Target, an archaeal DUF424 family protein: MFYYKIHESHAGYLIAACDKSICGKTLKSKGLEFHVNPRFYKDKTASPTQMKKLLQIASSANLIGKDVVQLAVDLGLIDKENVIKIQGIPHAQVVVVQL

Starting binder, an antibody Fv: VH: EVQLQESGPSLVKPSQTLSLTCSVTGDSVDDHPWSWIRKFPGNKLEYMGYIVLEDLSIYHPSLKSRISITRDTSKNQYYLQLNSVTTEDTATYYCARFGLRYWGQGTSVTVSS VL: DIVLTQSPATLSVTPGDSVSLSCRASQSVYSHLHWYQQKSHESPRLLIKYASTLLSGIPSRFSGSGSGTDFTLSINSVETEDFGMYFCQQDYGTPQTFGGGTKLEIK

Computed backbone of the complex, before any changes:
Amino acid sequence: MFYYKIHESHAGYLIAACDKSICGKTLKSKGLEFHVNPRFYKDKTASPTQMKKLLQIASSANLIGKDVVQLAVDLGLIDKENVIKIQGIPHAQVVVVQL
Amino acid sequence: EVQLQESGPSLVKPSQTLSLTCSVTGDSVDDHPWSWIRKFPGNKLEYMGYIVLEDLSIYHPSLKSRISITRDTSKNQYYLQLNSVTTEDTATYYCARFGLRYWGQGTSVTVSS
Amino acid sequence: DIVLTQSPATLSVTPGDSVSLSCRASQSVYSHLHWYQQKSHESPRLLIKYASTLLSGIPSRFSGSGSGTDFTLSINSVETEDFGMYFCQQDYGTPQTFGGGTKLEIK
Repeated sequence: MFYYKIHESHAGYLIAACDKSICGKTLKSKGLEFHVNPRFYKDKTASPTQMKKLLQIASSANLIGKDVVQLAVDLGLIDKENVIKIQGIPHAQVVVVQL
Repeated sequence: EVQLQESGPSLVKPSQTLSLTCSVTGDSVDDHPWSWIRKFPGNKLEYMGYIVLEDLSIYHPSLKSRISITRDTSKNQYYLQLNSVTTEDTATYYCARFGLRYWGQGTSVTVSS
Repeated sequence: DIVLTQSPATLSVTPGDSVSLSCRASQSVYSHLHWYQQKSHESPRLLIKYASTLLSGIPSRFSGSGSGTDFTLSINSVETEDFGMYFCQQDYGTPQTFGGGTKLEIK
């Protein structure tokens, strides 16, 4: 299960999504501190099946979490080289090619 | 192969509700967002909207007050409902998978007294 | 709404001619511009995604170029099967919109 929030702009939809288990946590890596901010990531919940549909409408996505990033990789939305890890947790920001 | 087919009435009276069905084969209606597009006389295309989740659909702002797009996973179908139609809603209606790679054949709808 | 203006409205050519069809957006859509062909009594057929990416199964005589506001669909050596309507479509802004179309017809 994931949290997500849709951010609408002139550029289209930005889908912010995270694994439920890490929402609200601050992740730390050498020289980097990343807050999984609920105001940015948490509005509604989605199953993996629902998230797959959400990611198909995204013009861009900001994803944090092992499971949500893996889902996007499985859909072919992310090249692995665009994934970074923060405290061992995958993070990706993508421009999504809609099919 | 993904195939889509529209069905519904070809004639609807003004002020009534237009209801169309899209039947999908070769794909699951639960796996993608799904769209409705219409083509007016004179070759003008309009993207009417699409359904993403049961509680998340995106509609053209001019239609938002009278359009509904829904799906039925058990029948592998999704639907267009357009309320309070006028003669200006006369068009060919297409269902299409989001991304517009796969389209139905289109169904002609006339709104007339 | 982002308005897409296609020109010319009609283009009359002889098979073998090379042609260019224009689509201009009222504001930048970056590369979020797609091209469709629609022949009589058929549904639209996606030719090109993201300005220049030719879909599998589309003849290589079709190509697309442009970004931002100015886009071109080119057909090198038109064949008889290419006659029909051509539409551009953007999915950068909401609502998604189509151009008014260019009719490619035999001279």

The site spans a helical face of the target, bearing Gln50, Lys53, Leu54, Gln56 and Ile57, and nearby strands and loops. The VH CDRs cover the helical face and reach strand residues Ile6 and Tyr13, while VL touches loop residues Ala11 and Val97. Numbering runs sequentially along each chain.

All structures and effects here come from comparing computed models, not from measurement. Each variant is made from, and judged against, the parent, meaning the best design so far.

For VH D55S, the predicted direction of binding is downward. Asp55 in CDR-H2 only grazes target Lys44, and serine makes no steady contact. Even a loosely held acid may benefit from a nearby positive charge.

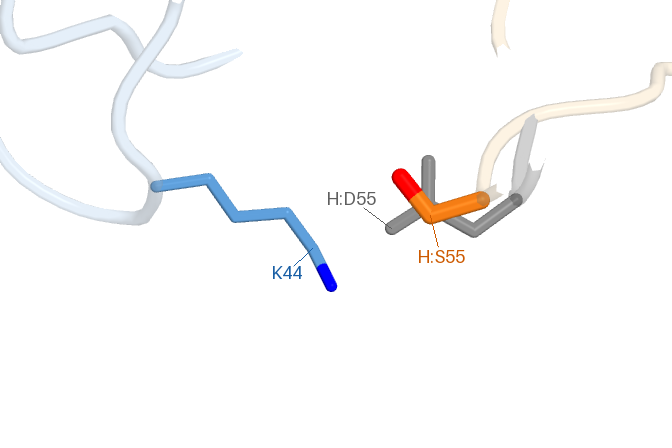
VH D55S near target Lys44, with the old side chain gray, the new one orange and target residues blue. These views use one predicted model apiece and draw its polar contacts as dashes; the text goes by what most predictions agree on, which may be fewer bonds.

It would seem that VH P33D/L56F leaves predicted affinity far lower. In the parent, Pro33 in CDR-H1 rests on target Gln56 and Ile57, and Leu56 in CDR-H2 on Ile6. The variant cannot be placed reliably. A charge against Ile57 could be costly, but the two substitutions cannot be separated.

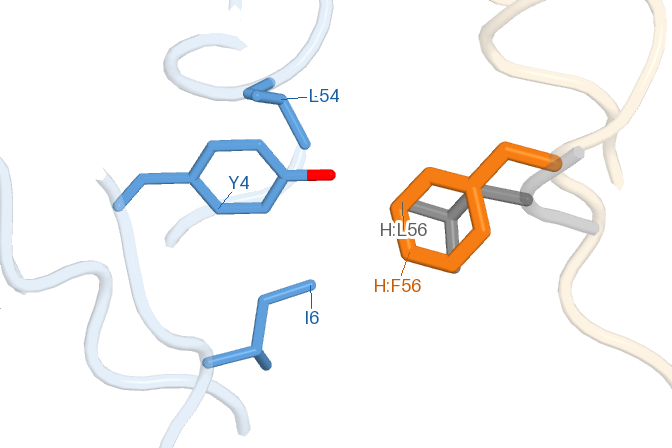
VH L56F, laid onto the parent's pose, with target Tyr4, Ile6 and Leu54.

The VH D30E/F98I variant is modelled to engage the target much less strongly than the parent. Asp30 in CDR-H1 holds target Lys53 through a salt bridge and a backbone hydrogen bond, and Phe98 in CDR-H3 lies against Ile57. No dependable pose remains. Charge and hydrophobicity are conserved, so altered length or shape may be responsible.

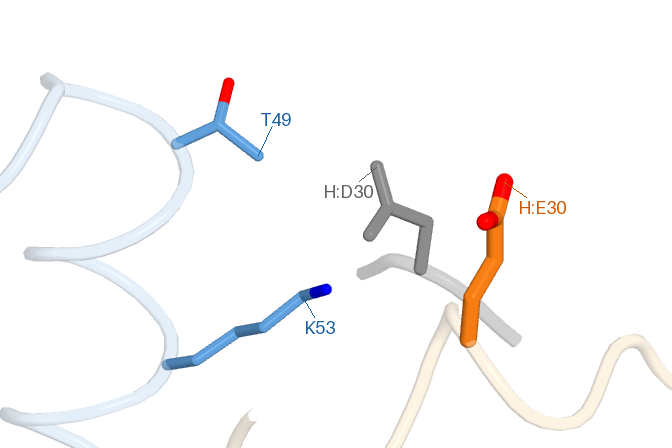
VH D30E with target Thr49 and Lys53.

Once VH P33F and VL D91N are introduced together, the predicted interaction weakens sharply. VL Asp91 in CDR-L3 has no steady target contact, whereas VH Pro33 sits directly on the helix. A phenyl ring could crowd that spot, though the variant's uncertain pose cannot confirm it.

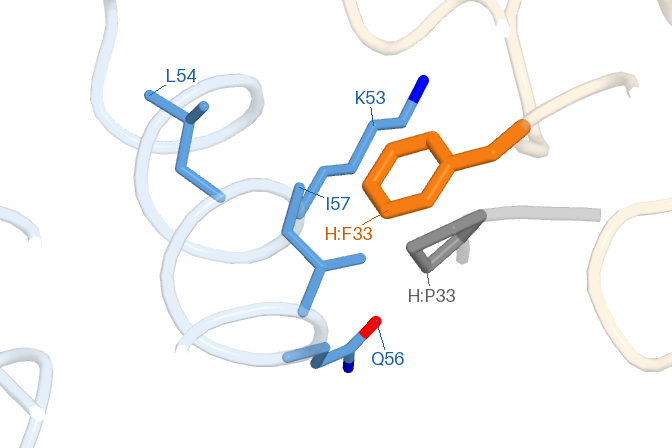
VH P33F with target Lys53, Leu54, Gln56 and Ile57.

With VH D31N/V52E, computed binding heads steeply downward, and no convincing pose emerges. Asp31 makes a backbone hydrogen bond to target Gln56, which asparagine could in principle keep. Val52 in CDR-H2 nestles against target Lys53, Leu54 and Ile57. Burying a carboxylate there is a plausible penalty, although it is not tested alone.

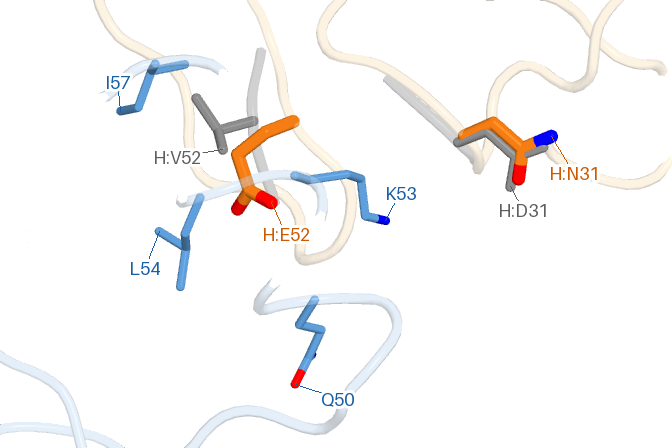
VH V52E and D31N, laid onto the parent's pose, with target Gln50, Lys53, Leu54 and Ile57.

VH F98W appears to leave predicted affinity lower. Phenylalanine lies on target Ile57, but with tryptophan the binder has no well-defined placement. The larger indole may not fit the same space.

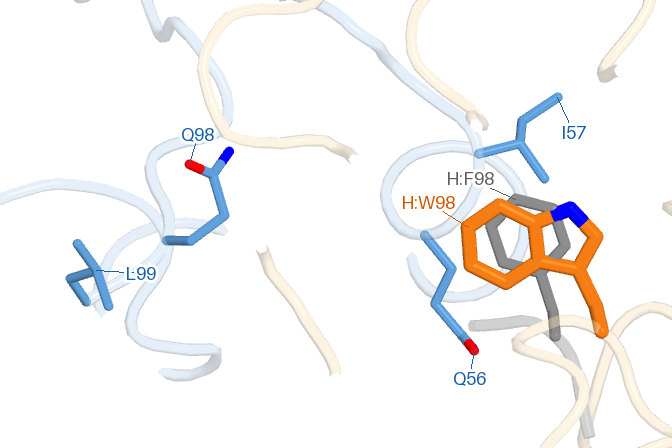
VH F98W with target Gln56, Ile57, Gln98 and Leu99.

The VH F98L variant is expected to engage the target less strongly than the parent. Leucine contacts target Gln56 instead of Ile57, and VH Pro33 also loses Ile57. Since both larger and smaller side chains fall short, position 98 seems to prefer the size and flat shape of phenylalanine.

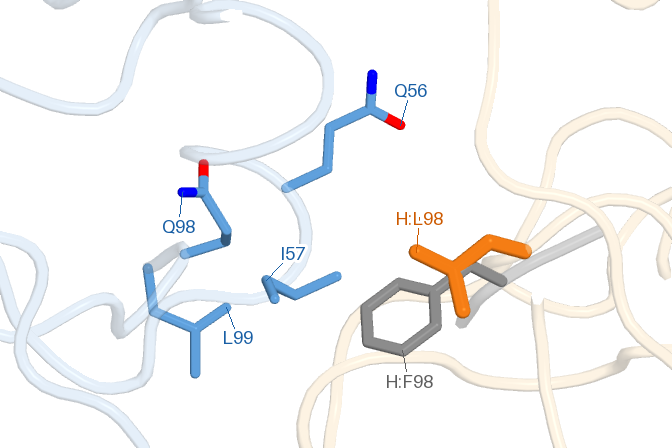
VH F98L with target Gln56, Ile57, Gln98 and Leu99.

Once VH L56Y is introduced, the modelled interaction persists essentially unaltered, and the parent is kept. Tyrosine leans on target Ile6 as leucine does. This room for a ring suggests that P33D was the more damaging half of P33D/L56F.

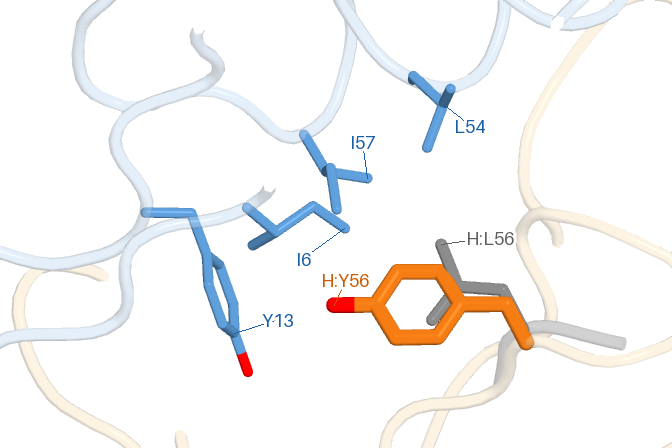
VH L56Y with target Ile6, Tyr13, Leu54 and Ile57.

For VH G99N, predicted binding moves in no clear direction. Neither glycine nor asparagine at this CDR-H3 position keeps a steady hold on the target, and the substitution is not carried forward.

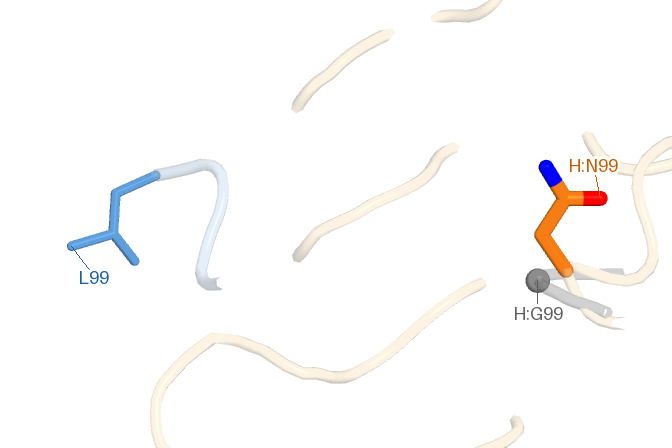
VH G99N near target Leu99.

It would seem that VH Y50L/V52L leaves computed affinity far lower. Both original CDR-H2 residues press on target Ile57, and the variant finds no trustworthy pose. The replacements are hydrophobic too, so this patch probably demands a particular shape.

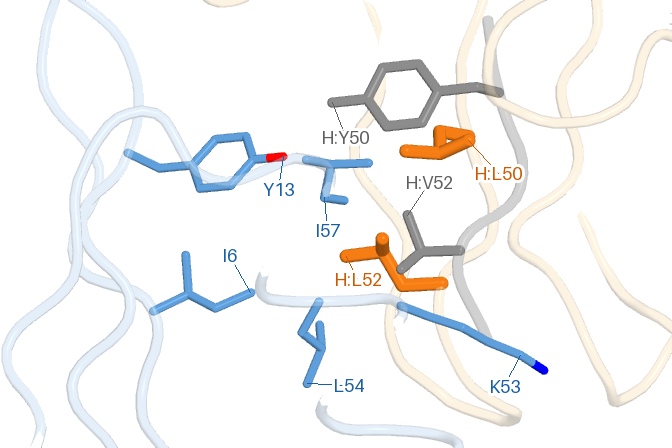
VH V52L and Y50L with target Ile6, Tyr13, Lys53, Leu54 and Ile57.

The VL H32N/Y92F variant is predicted to engage the target more strongly, and it becomes the parent. Position 32 in CDR-L1 makes no steady contact before or after, while Phe92 in CDR-L3 rests on target Ala11 as tyrosine did. Shedding a hydroxyl may suit that nonpolar contact, but the contacts do not explain the gain or assign it to either substitution.

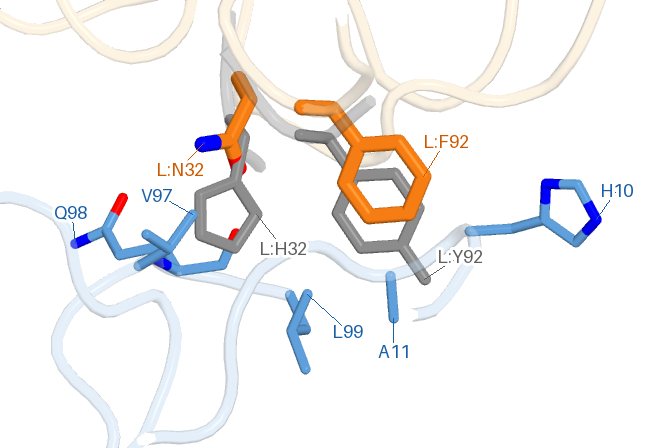
VL Y92F and H32N with target His10, Ala11, Val97, Gln98 and Leu99.

Once VH P33F and VL F92Y are introduced, the modelled interaction weakens greatly and the pose becomes unreliable. Tyrosine at VL 92 was compatible with the starting pose, so suspicion falls on replacing the proline against target Gln56 and Ile57. Every variant that removes VH Pro33 fares badly, though always with a second substitution.

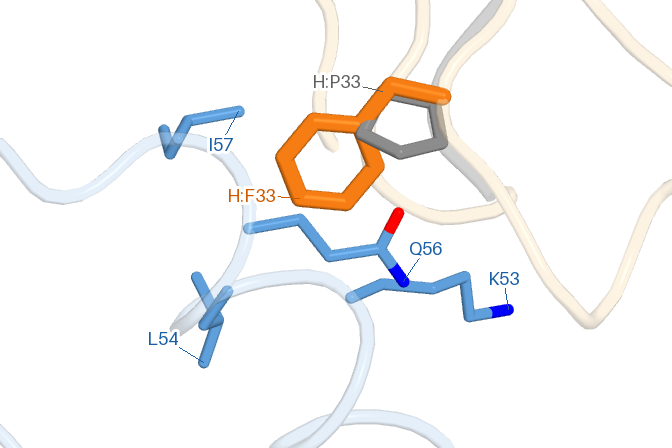
VH P33F, laid onto the parent's pose, with target Lys53, Leu54, Gln56 and Ile57.

For VH H32Y/Y50T, the predicted trend in binding is downward. His32 in CDR-H1 hydrogen-bonds to target Gln56, whereas Tyr32 merely brushes Lys53 and Gln56, and the backbone bond from VH Asp31 to Gln56 disappears. Thr50 also gives up the contact with target Ile57. Either change could contribute.

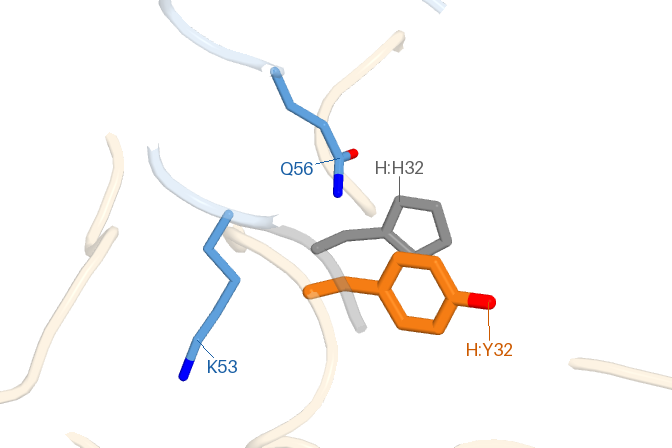
VH H32Y with target Lys53 and Gln56.

VL T94K appears to leave predicted affinity higher, and this variant becomes the parent. Thr94 in CDR-L3 scarcely reaches target Tyr13. Lysine lies along Tyr13 and Glu8 and forms a salt bridge with Glu8. Its long hydrocarbon stem and charged tip seem well matched to an aromatic residue beside an acid.

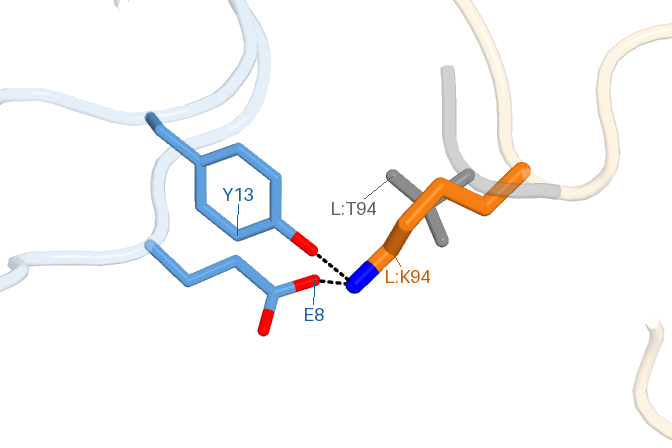
VL T94K with target Glu8 and Tyr13.

The VL Q96Y variant is modelled to engage the target less strongly than the parent. Neither side chain at this CDR-L3 position makes steady target contact, so the contacts leave the loss unexplained.

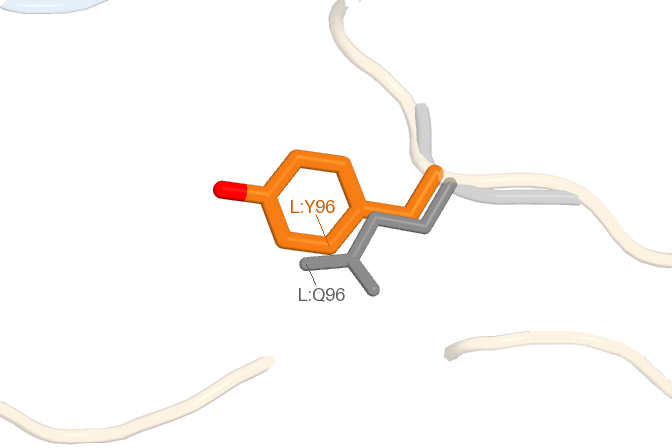
VL Q96Y, with no target residue close enough to be drawn.

Once VH H32Y is introduced alone, the predicted interaction weakens. Tyrosine rests against target Gln56 in place of histidine's hydrogen bond, and VH Asp31 again loses its backbone bond to that residue. VH Pro33 gains contact with target Lys53, but added packing apparently cannot repay the two polar links.

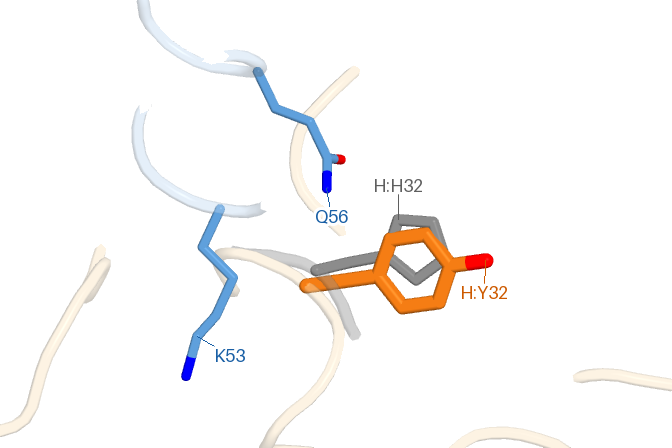
VH H32Y with target Lys53 and Gln56.

With VH H32Y and VL Q96Y combined, computed binding points downward, as it does for each alone. Tyr32 only skims target Lys53 and Gln56, Tyr96 makes no steady contact, and the VH Asp31 bond to Gln56 is lost. VL Tyr50 also leaves target Val97, and VL Lys94 loses its salt bridge to Glu8, suggesting a disturbance across both chains.

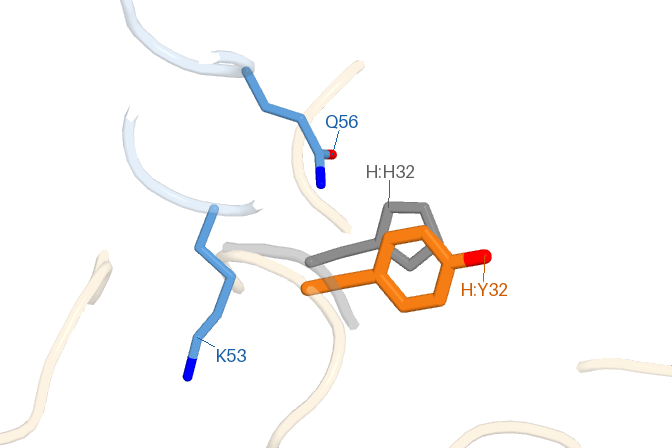
VH H32Y, from the doubly substituted variant, with target Lys53 and Gln56.

The best design carries VL H32N/Y92F/T94K with VH unchanged. It is predicted to bind far better than the starting Fv, although its modelled interface is only moderately confident. In that model, VL Phe92 touches target His10 as well as Ala11, and VH Asp55 forms a salt bridge with target Lys44.

Final sequence: VH: EVQLQESGPSLVKPSQTLSLTCSVTGDSVDDHPWSWIRKFPGNKLEYMGYIVLEDLSIYHPSLKSRISITRDTSKNQYYLQLNSVTTEDTATYYCARFGLRYWGQGTSVTVSS VL: DIVLTQSPATLSVTPGDSVSLSCRASQSVYSNLHWYQQKSHESPRLLIKYASTLLSGIPSRFSGSGSGTDFTLSINSVETEDFGMYFCQQDFGKPQTFGGGTKLEIK

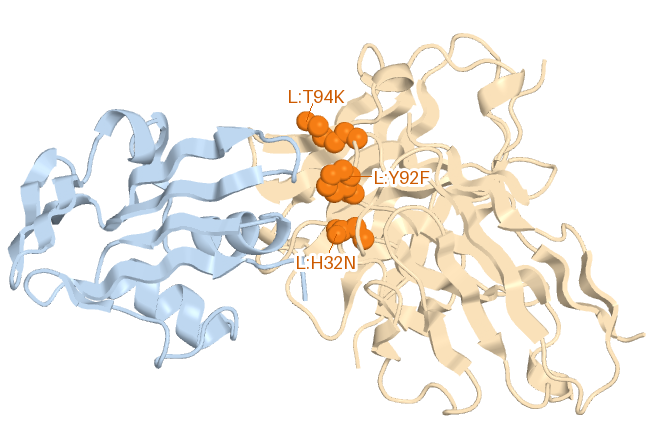
The final complex, with the target pale blue, the binder pale orange and side chains that differ from the start as orange spheres.

The predictions favor a closely fitted nonpolar surface over target Leu54 and Ile57, supplied by VH Pro33, Tyr50, Val52, Leu53 and Phe98. Around it they favor histidine at VH 32 and the backbone of VH Asp31 for hydrogen bonds to target Gln56. They also favor complementary charges: VH Asp30 for target Lys53, VH Asp55 for Lys44, and VL Lys94 for Glu8. VL Phe92 beside the target's His10 and Ala11 is favored in combination with VL Asn32, while VH 56 accepts leucine or tyrosine against target Ile6.

They argue against resizing VH Phe98, removing the acid at VH 55, and placing tyrosine at VH 32 or VL 96. Less certainly, because the evidence comes from paired substitutions, they also discourage adding charge or bulk at VH 33 and 52, or shrinking VH Tyr50.